# Designing a minibinder against a Treponema XRE-family regulator

Our target was the XRE-family helix-turn-helix domain of a DNA-binding transcriptional regulator from Treponema.

Target sequence: MKQTFDSKHFLNPVILPSETANNISNYIKASNLKIKDLQNLFGFEQPQAIYNWRSGKDLPSIDNLVKLAHFLNTTVDTLIAVDLRENEAVYDVPDEFQIR

Starting minibinder: PSPEEVREAERGLREIERLGFNTRLTRLIVEAARGSSEEFARALMIVRTLLRAQREKAAEAAAQ

Structure prediction before any mutation:
């Protein structure tokens, strides 16, 4: 039996930077970790990266997201806000229909 | 790291787990740091910080 994939089963997730920054800020507040604690946990000499994550200027790297989620006792999936968009392409469609 | 630091890290990890916090990544960090006093001091600081934060969160919840 062949399984057919359609656009309802293949969504194109897009990260929402401002909403992700809001989630990060909210989970930091709920954790009772101070910015200095996070600075020390990450081994940063300056807190600027953490401020940039909270403002939405920067997304954390994948490694730092994993650490941040762990320190905040949550998951990467919880911290990252995504917008799910329908993909124009399906798996059995030729390459010219794939979205990059 | 001193034997006392190693024992403190293990006790702290057990307490964090007992409080319901996931420690899997922190245990990997502690184990990887066993060969370096500098790295182990950072690993122990992670354990101490997480334990304090968990206790403060529990205290705030009880006060509300």

Every structure and effect here comes from prediction rather than measurement, and real binding may differ.

## 1. Phe21Tyr

We began in a binder loop, where Phe21 rested against the target's Asn73. Phe21Tyr was predicted to be tolerated, with no real gain, so the starting sequence remained the working design. Tyrosine kept that contact, packed against the target's Phe71 and hydrogen-bonded to the backbone of His70 and Phe71. Extra contacts, then, did not guarantee improvement.

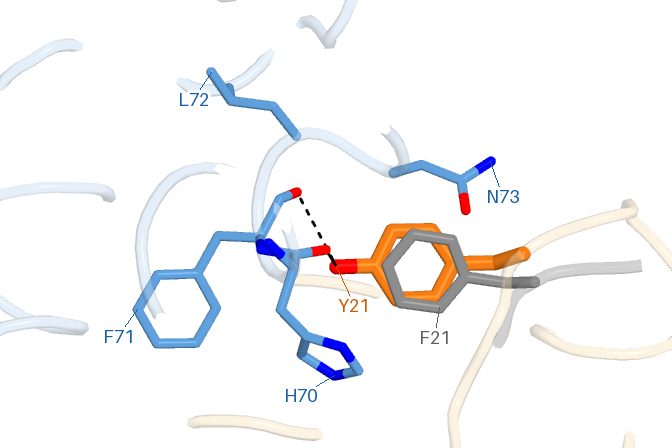
Phe21Tyr near the target's His70, Phe71 and Asn73, with the old side chain gray, the new one orange and target residues blue. Only one of the repeated predictions is pictured each time, with dashes for its possible hydrogen bonds; the text counts only contacts that most of the models share.

## 2. Met45Thr and Arg52Tyr

Both mutations fell in binder helix 3. Met45 lay against the target's Asn40, while Arg52 formed a salt bridge with Asp37, hydrogen-bonded to the Asn32 backbone and sat near the like-charged Lys34. Predicted affinity fell, and no reliable binding arrangement emerged. Tyrosine cannot make that salt bridge, though shortening residue 45 may also have mattered.

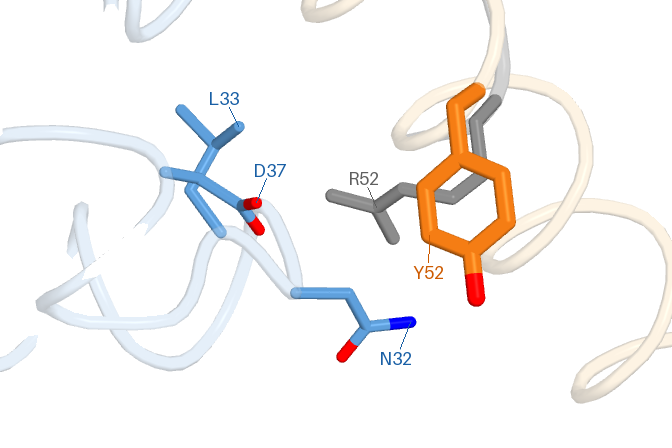
Arg52Tyr beside the target's Asn32, Leu33 and Asp37.

## 3. Gln54Glu

Further along that helix, Gln54 only grazed the target's Asn73. Gln54Glu was computed to be unfavorable, leaving the binder's placement uncertain. The mutation added a negative charge, but so faint a contact offered little explanation.

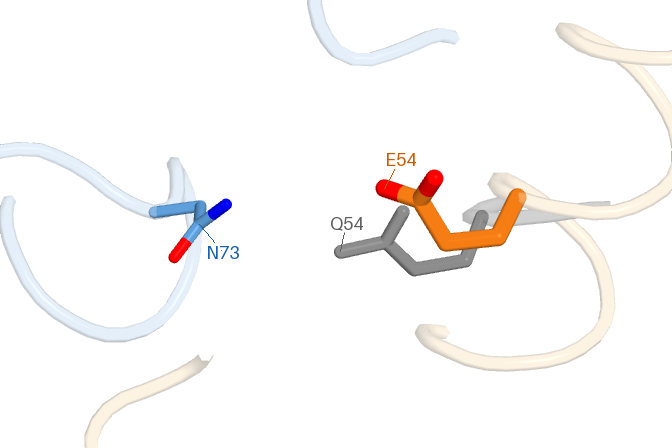
Gln54Glu overlaid on the earlier pose, near the target's Asn73.

## 4. Thr49Ile and Glu56Ala

Now consider the binder's Thr49, packed against the target's Asp37 and Leu41, and Glu56, against Asn32. With Thr49Ile and Glu56Ala, predicted affinity rose sharply, and this mutant became the working design.

Both new residues kept the same partners, and the binder's Arg52 no longer sat close to the target's Lys34. Isoleucine plausibly offered Leu41 a better hydrophobic surface, while alanine removed a charge and favors helices. This mutant could not separate their contributions.

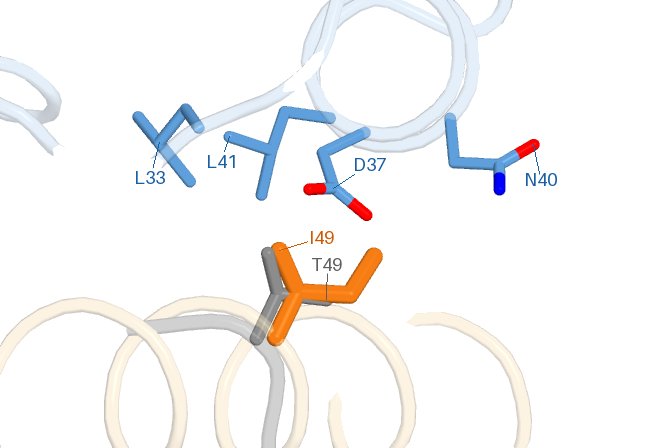
Thr49Ile among the target's Leu33, Asp37, Asn40 and Leu41.

## 5. Phe21Gln

Back in the binder's loop, Phe21 still leaned on the target's Asn73. Phe21Gln was predicted to be very damaging, and the complex could not be modelled with confidence. In this background, the loop may have depended on the aromatic ring for packing.

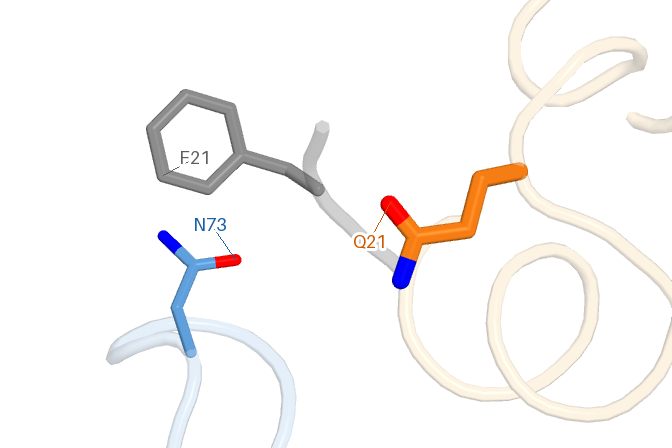
Phe21Gln overlaid on the earlier pose, beside the target's Asn73.

## 6. Leu25Phe and Arg42Met

Leu25, in binder helix 2, packed against the target's Lys67 and His70, and Arg42, in helix 3, hydrogen-bonded to the target's Leu41 backbone. Predicted affinity was far lower for this pair, with no dependable pose. Methionine lacks arginine's hydrogen-bond donors, and phenylalanine might have fitted poorly where leucine sat. Either could have been responsible.

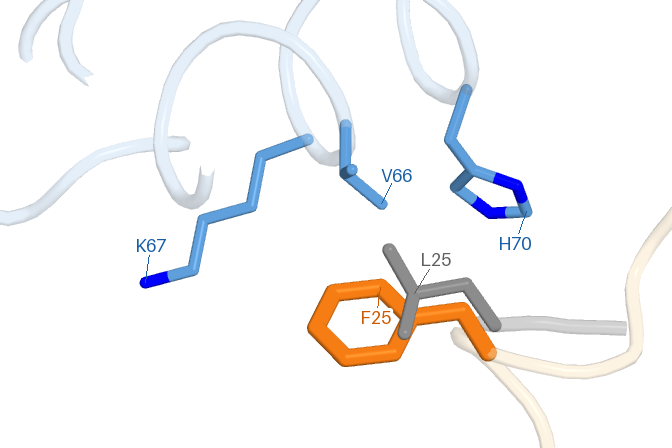
Leu25Phe near the target's Val66, Lys67 and His70.

## 7. Phe21Ile and Leu25Trp

What about replacing both Phe21, against the target's Asn73, and Leu25, against Lys67 and His70? The combination was computed to be strongly unfavorable. Ile21 still touched Asn73, while Trp25 kept His70 but lost Lys67. Both substitutes were hydrophobic, which suggested that shape mattered too at one or both positions.

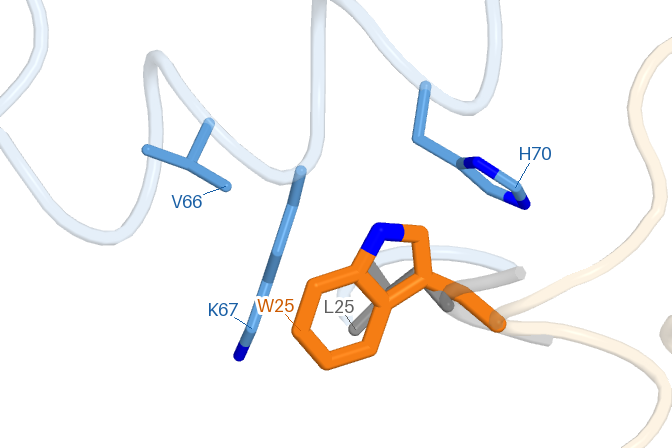
Leu25Trp with the target's Val66, Lys67 and His70.

## 8. Leu25Gln and Leu50Tyr

Here two binder leucines changed: Leu25, against the target's Lys67 and His70, and Leu50, against Leu41 and Phe71. The mutations were predicted to be very harmful, and the binder found no convincing position. Glutamine brought polarity to a packing site, and tyrosine may have been too bulky for the hydrophobic patch.

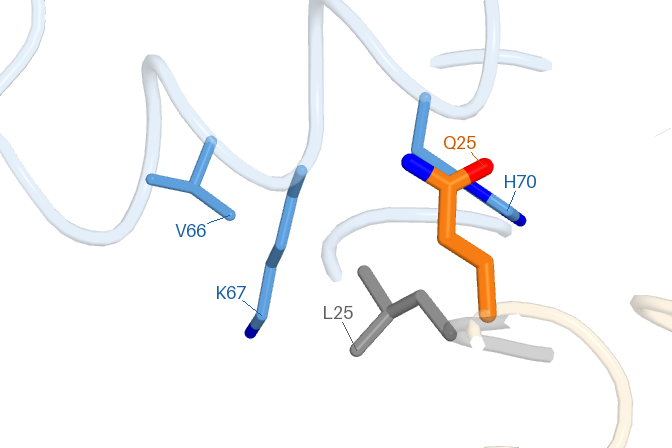
Leu25Gln overlaid on the earlier pose, near the target's Val66, Lys67 and His70.

## 9. Ile29Gln

Ile29, in binder helix 2, had no consistent contact with the target. Ile29Gln was predicted to be helpful, and it joined the working design. Glutamine made no lasting contact either, so the interface did not explain the gain. An effect on the binder's own fold was one possibility.

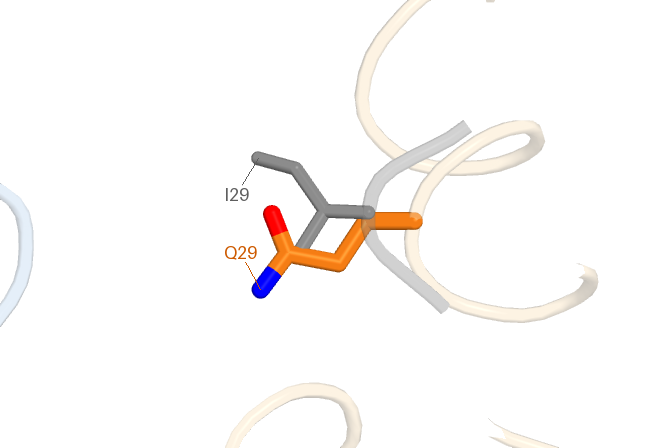
Ile29Gln, with no target residue close enough to be drawn.

## 10. Ile49Val

The binder's Ile49 packed against the target's Asp37 and Leu41, and Ile49Val trimmed it by one carbon. Predicted affinity fell. Valine reached the same partners but presumably filled the space less completely. Because this mutation came alone, it pointed to a preference for isoleucine's extra reach.

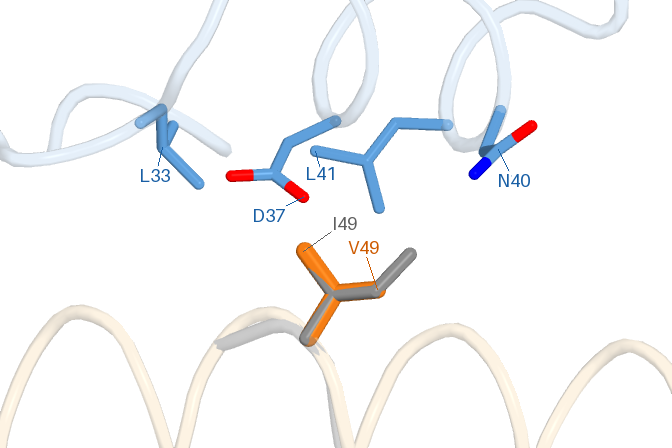
Ile49Val among the target's Leu33, Asp37, Asn40 and Leu41.

## 11. Leu25Val and Ala53Leu

This mutant shrank Leu25, which now touched the target's His70, and enlarged Ala53, which nestled against the target's Asn32 and Leu33. Predicted affinity dropped steeply, and no trustworthy complex appeared. Valine may have fallen short of His70, leucine may have crowded the target's loop, or both.

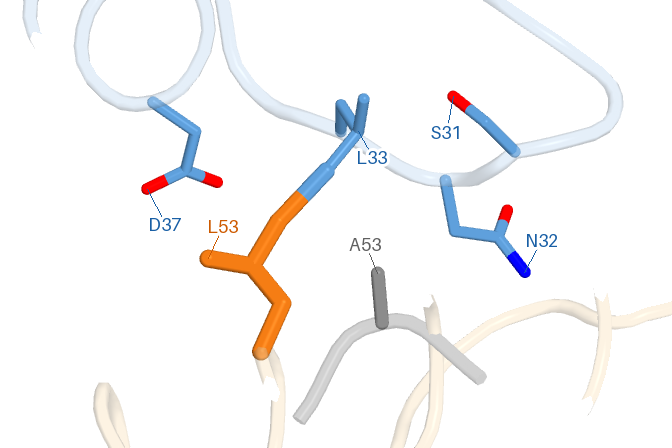
Ala53Leu facing the target's Ser31, Asn32, Leu33 and Asp37.

## 12. Phe21Tyr

By now, the binder's Phe21 packed against the target's His70 and Phe71 as well as Asn73. This time Phe21Tyr was predicted to be highly damaging, with the docking left unresolved. Remember that it had been tolerated in the starting design. Perhaps the ring now sat too snugly to accommodate a hydroxyl.

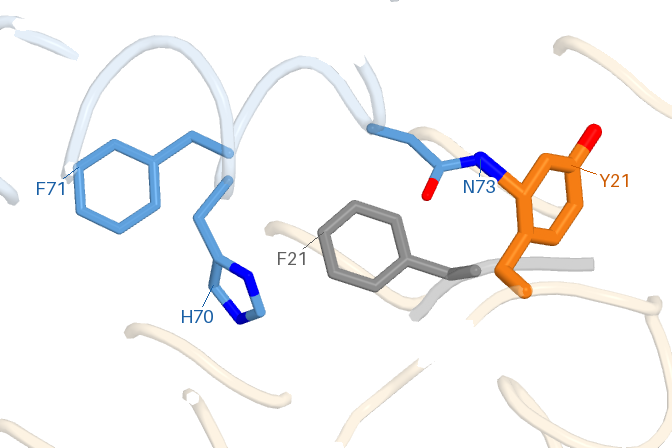
Phe21Tyr beside the target's His70, Phe71 and Asn73.

## 13. Phe21Lys and Gln54Met

Next, Phe21, against the target's His70, Phe71 and Asn73, changed along with Gln54, which had no steady partner. Predicted affinity was much lower.

Lys21 hydrogen-bonded to the His70 backbone and packed against Asn73, which Met54 merely brushed. The binder's Leu50 gained the target's Leu41, but Ala53 lost Asn32, and the backbone hydrogen bonds from the binder's Gly20 and Asn22 to Asn73 disappeared. A disturbed binder loop may have outweighed the gains.

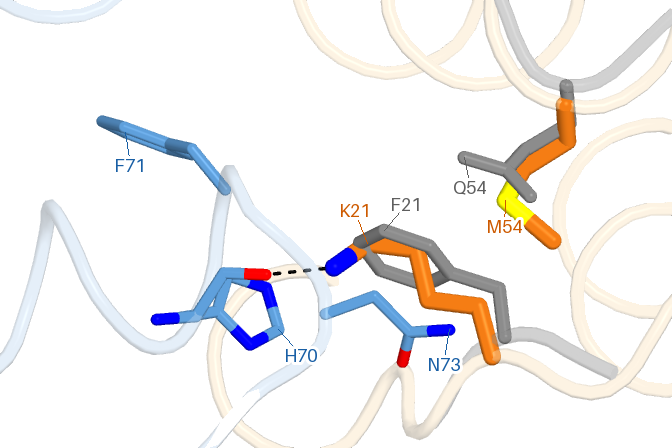
Phe21Lys and Gln54Met near the target's His70, Phe71 and Asn73.

## 14. Ile49Thr and Ala56Glu

These mutations restored the starting residues at Ile49, against the target's Asp37 and Leu41, and Ala56, against Asn32. The reversal was computed to be strongly unfavorable. The partners stayed the same, suggesting that side-chain fit and polarity made the difference. That agreed with mutant 4, now with Gln29 present.

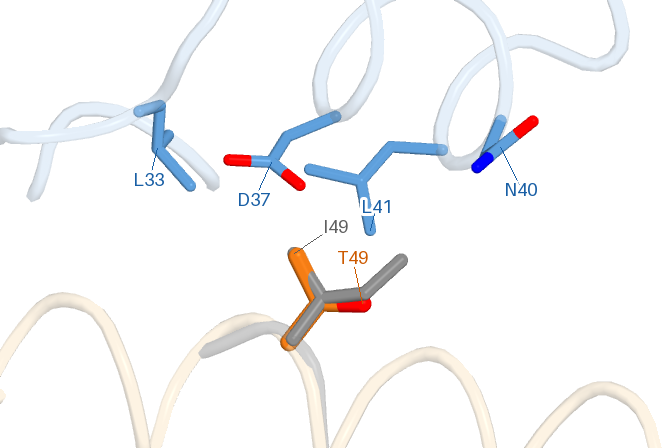
Ile49Thr among the target's Leu33, Asp37, Asn40 and Leu41.

## 15. Leu25Gln and Leu50Val

We returned to the binder's Leu25, on the target's His70, and Leu50, now on Phe71. Predicted affinity fell a long way, and the pose was unreliable. Valine might not have reached Phe71, but this mutant shared Leu25Gln with mutant 8, so glutamine could have accounted for both results.

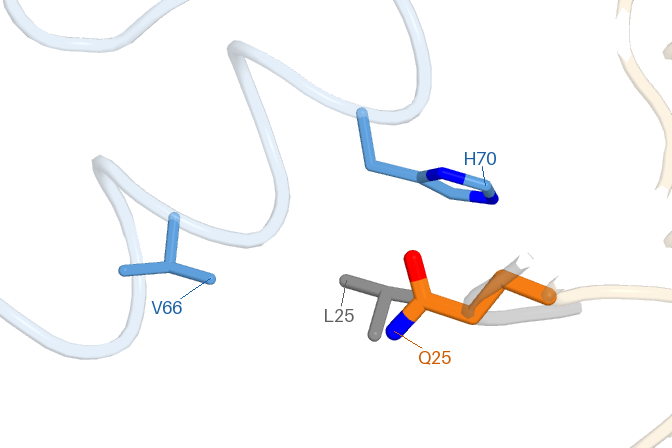
Leu25Gln near the target's Val66 and His70.

## 16. Met45Ser and Ala53Val

In binder helix 3, Met45 lay against the target's Asn40, and Ala53 against Asn32 and Leu33. Changing both was predicted to be very harmful.

Ser45 held no stable contact, and Val53 kept only Leu33. Farther away, the binder's Gly20 lost its hydrogen bond to the target's Asn73, and Phe21 lost His70 and Phe71. The shorter serine or the branched valine may have shifted the whole binder.

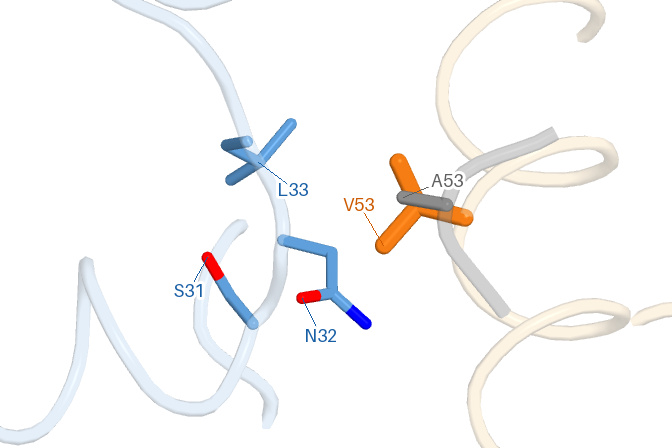
Ala53Val beside the target's Ser31, Asn32 and Leu33.

## 17. Phe21Gln and Lys57Val

The binder's Phe21 packed against the target's His70, Phe71 and Asn73, while Lys57, in helix 3, only skimmed the target's Ala30 and Asn32. Together, Phe21Gln and Lys57Val were predicted to be advantageous, and this mutant became the working design.

Gln21 hydrogen-bonded to the backbone of His70 and Phe71 and still touched Asn73. Val57 packed against the target's Ser31 and Asn32, while the binder's Leu50 gained Leu41 and Ala53 lost Asn32. Why had Phe21Gln been so unfavorable in mutant 5? Val57, Gln29 or both may have supported a pose that suited glutamine, so neither new mutation could take sole credit.

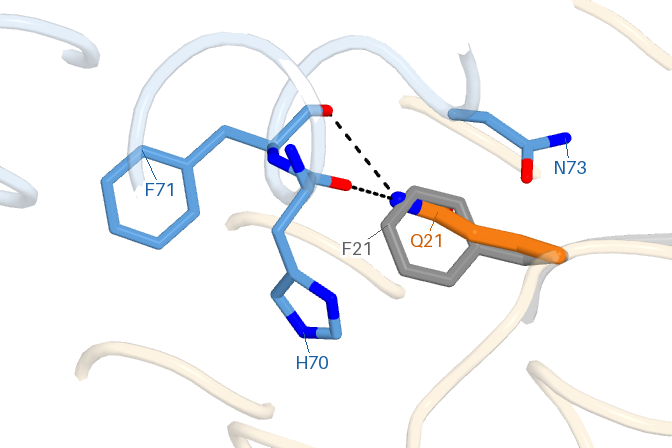
Phe21Gln beside the target's His70, Phe71 and Asn73.

## What this target wants from a binder

That last mutant was the best overall, carrying Phe21Gln, Ile29Gln, Thr49Ile, Glu56Ala and Lys57Val. Its interface was modelled with confidence, and its predicted affinity was far higher than at the start.

Final minibinder: PSPEEVREAERGLREIERLGQNTRLTRLQVEAARGSSEEFARALMIVRILLRAQRAVAAEAAAQ

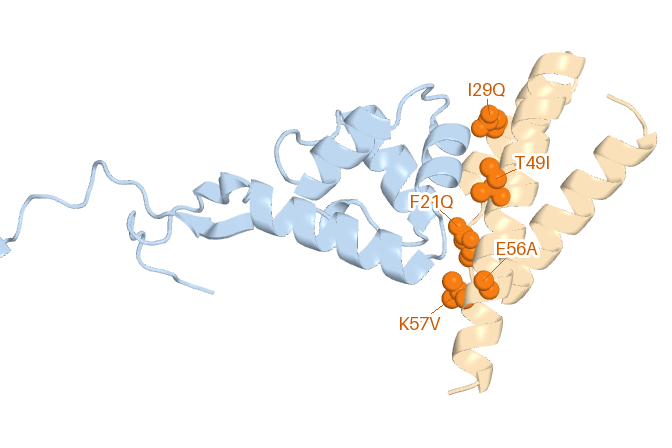
The final complex, with the target pale blue, the binder pale orange and side chains that differ from the start as orange spheres.

So what did the predictions favor? Along binder helix 3, they favored hydrophobic packing: Ile46, Ile49 and Leu50 on the target's Leu41, with Leu50 also reaching Phe71 and Met45 lying on Asn40. Position 49 gave the clearest evidence, preferring isoleucine to valine. Flanking this patch, the binder's Arg42 hydrogen-bonded to the Leu41 backbone, and Arg52 paired with the target's Asp37. Against the target's Ser31 to Leu33, the favored side chains were small and nonpolar: Ala53, Ala56 and Val57.

Around the target's His70 to Asn73, the predictions favored hydrogen bonds from the binder's Gly20 and Asn22 backbone and from Thr26, with Leu25 packed on His70. Position 21 depended on context, accepting glutamine once Gln29 and Val57 were present. Gln29 itself helped without a steady contact.

The predictions argued against glutamate at binder position 54. They also disfavored replacing Leu25, Arg42, Leu50 or Arg52, shortening Met45 and enlarging Ala53, although those mutations were only ever tried in pairs.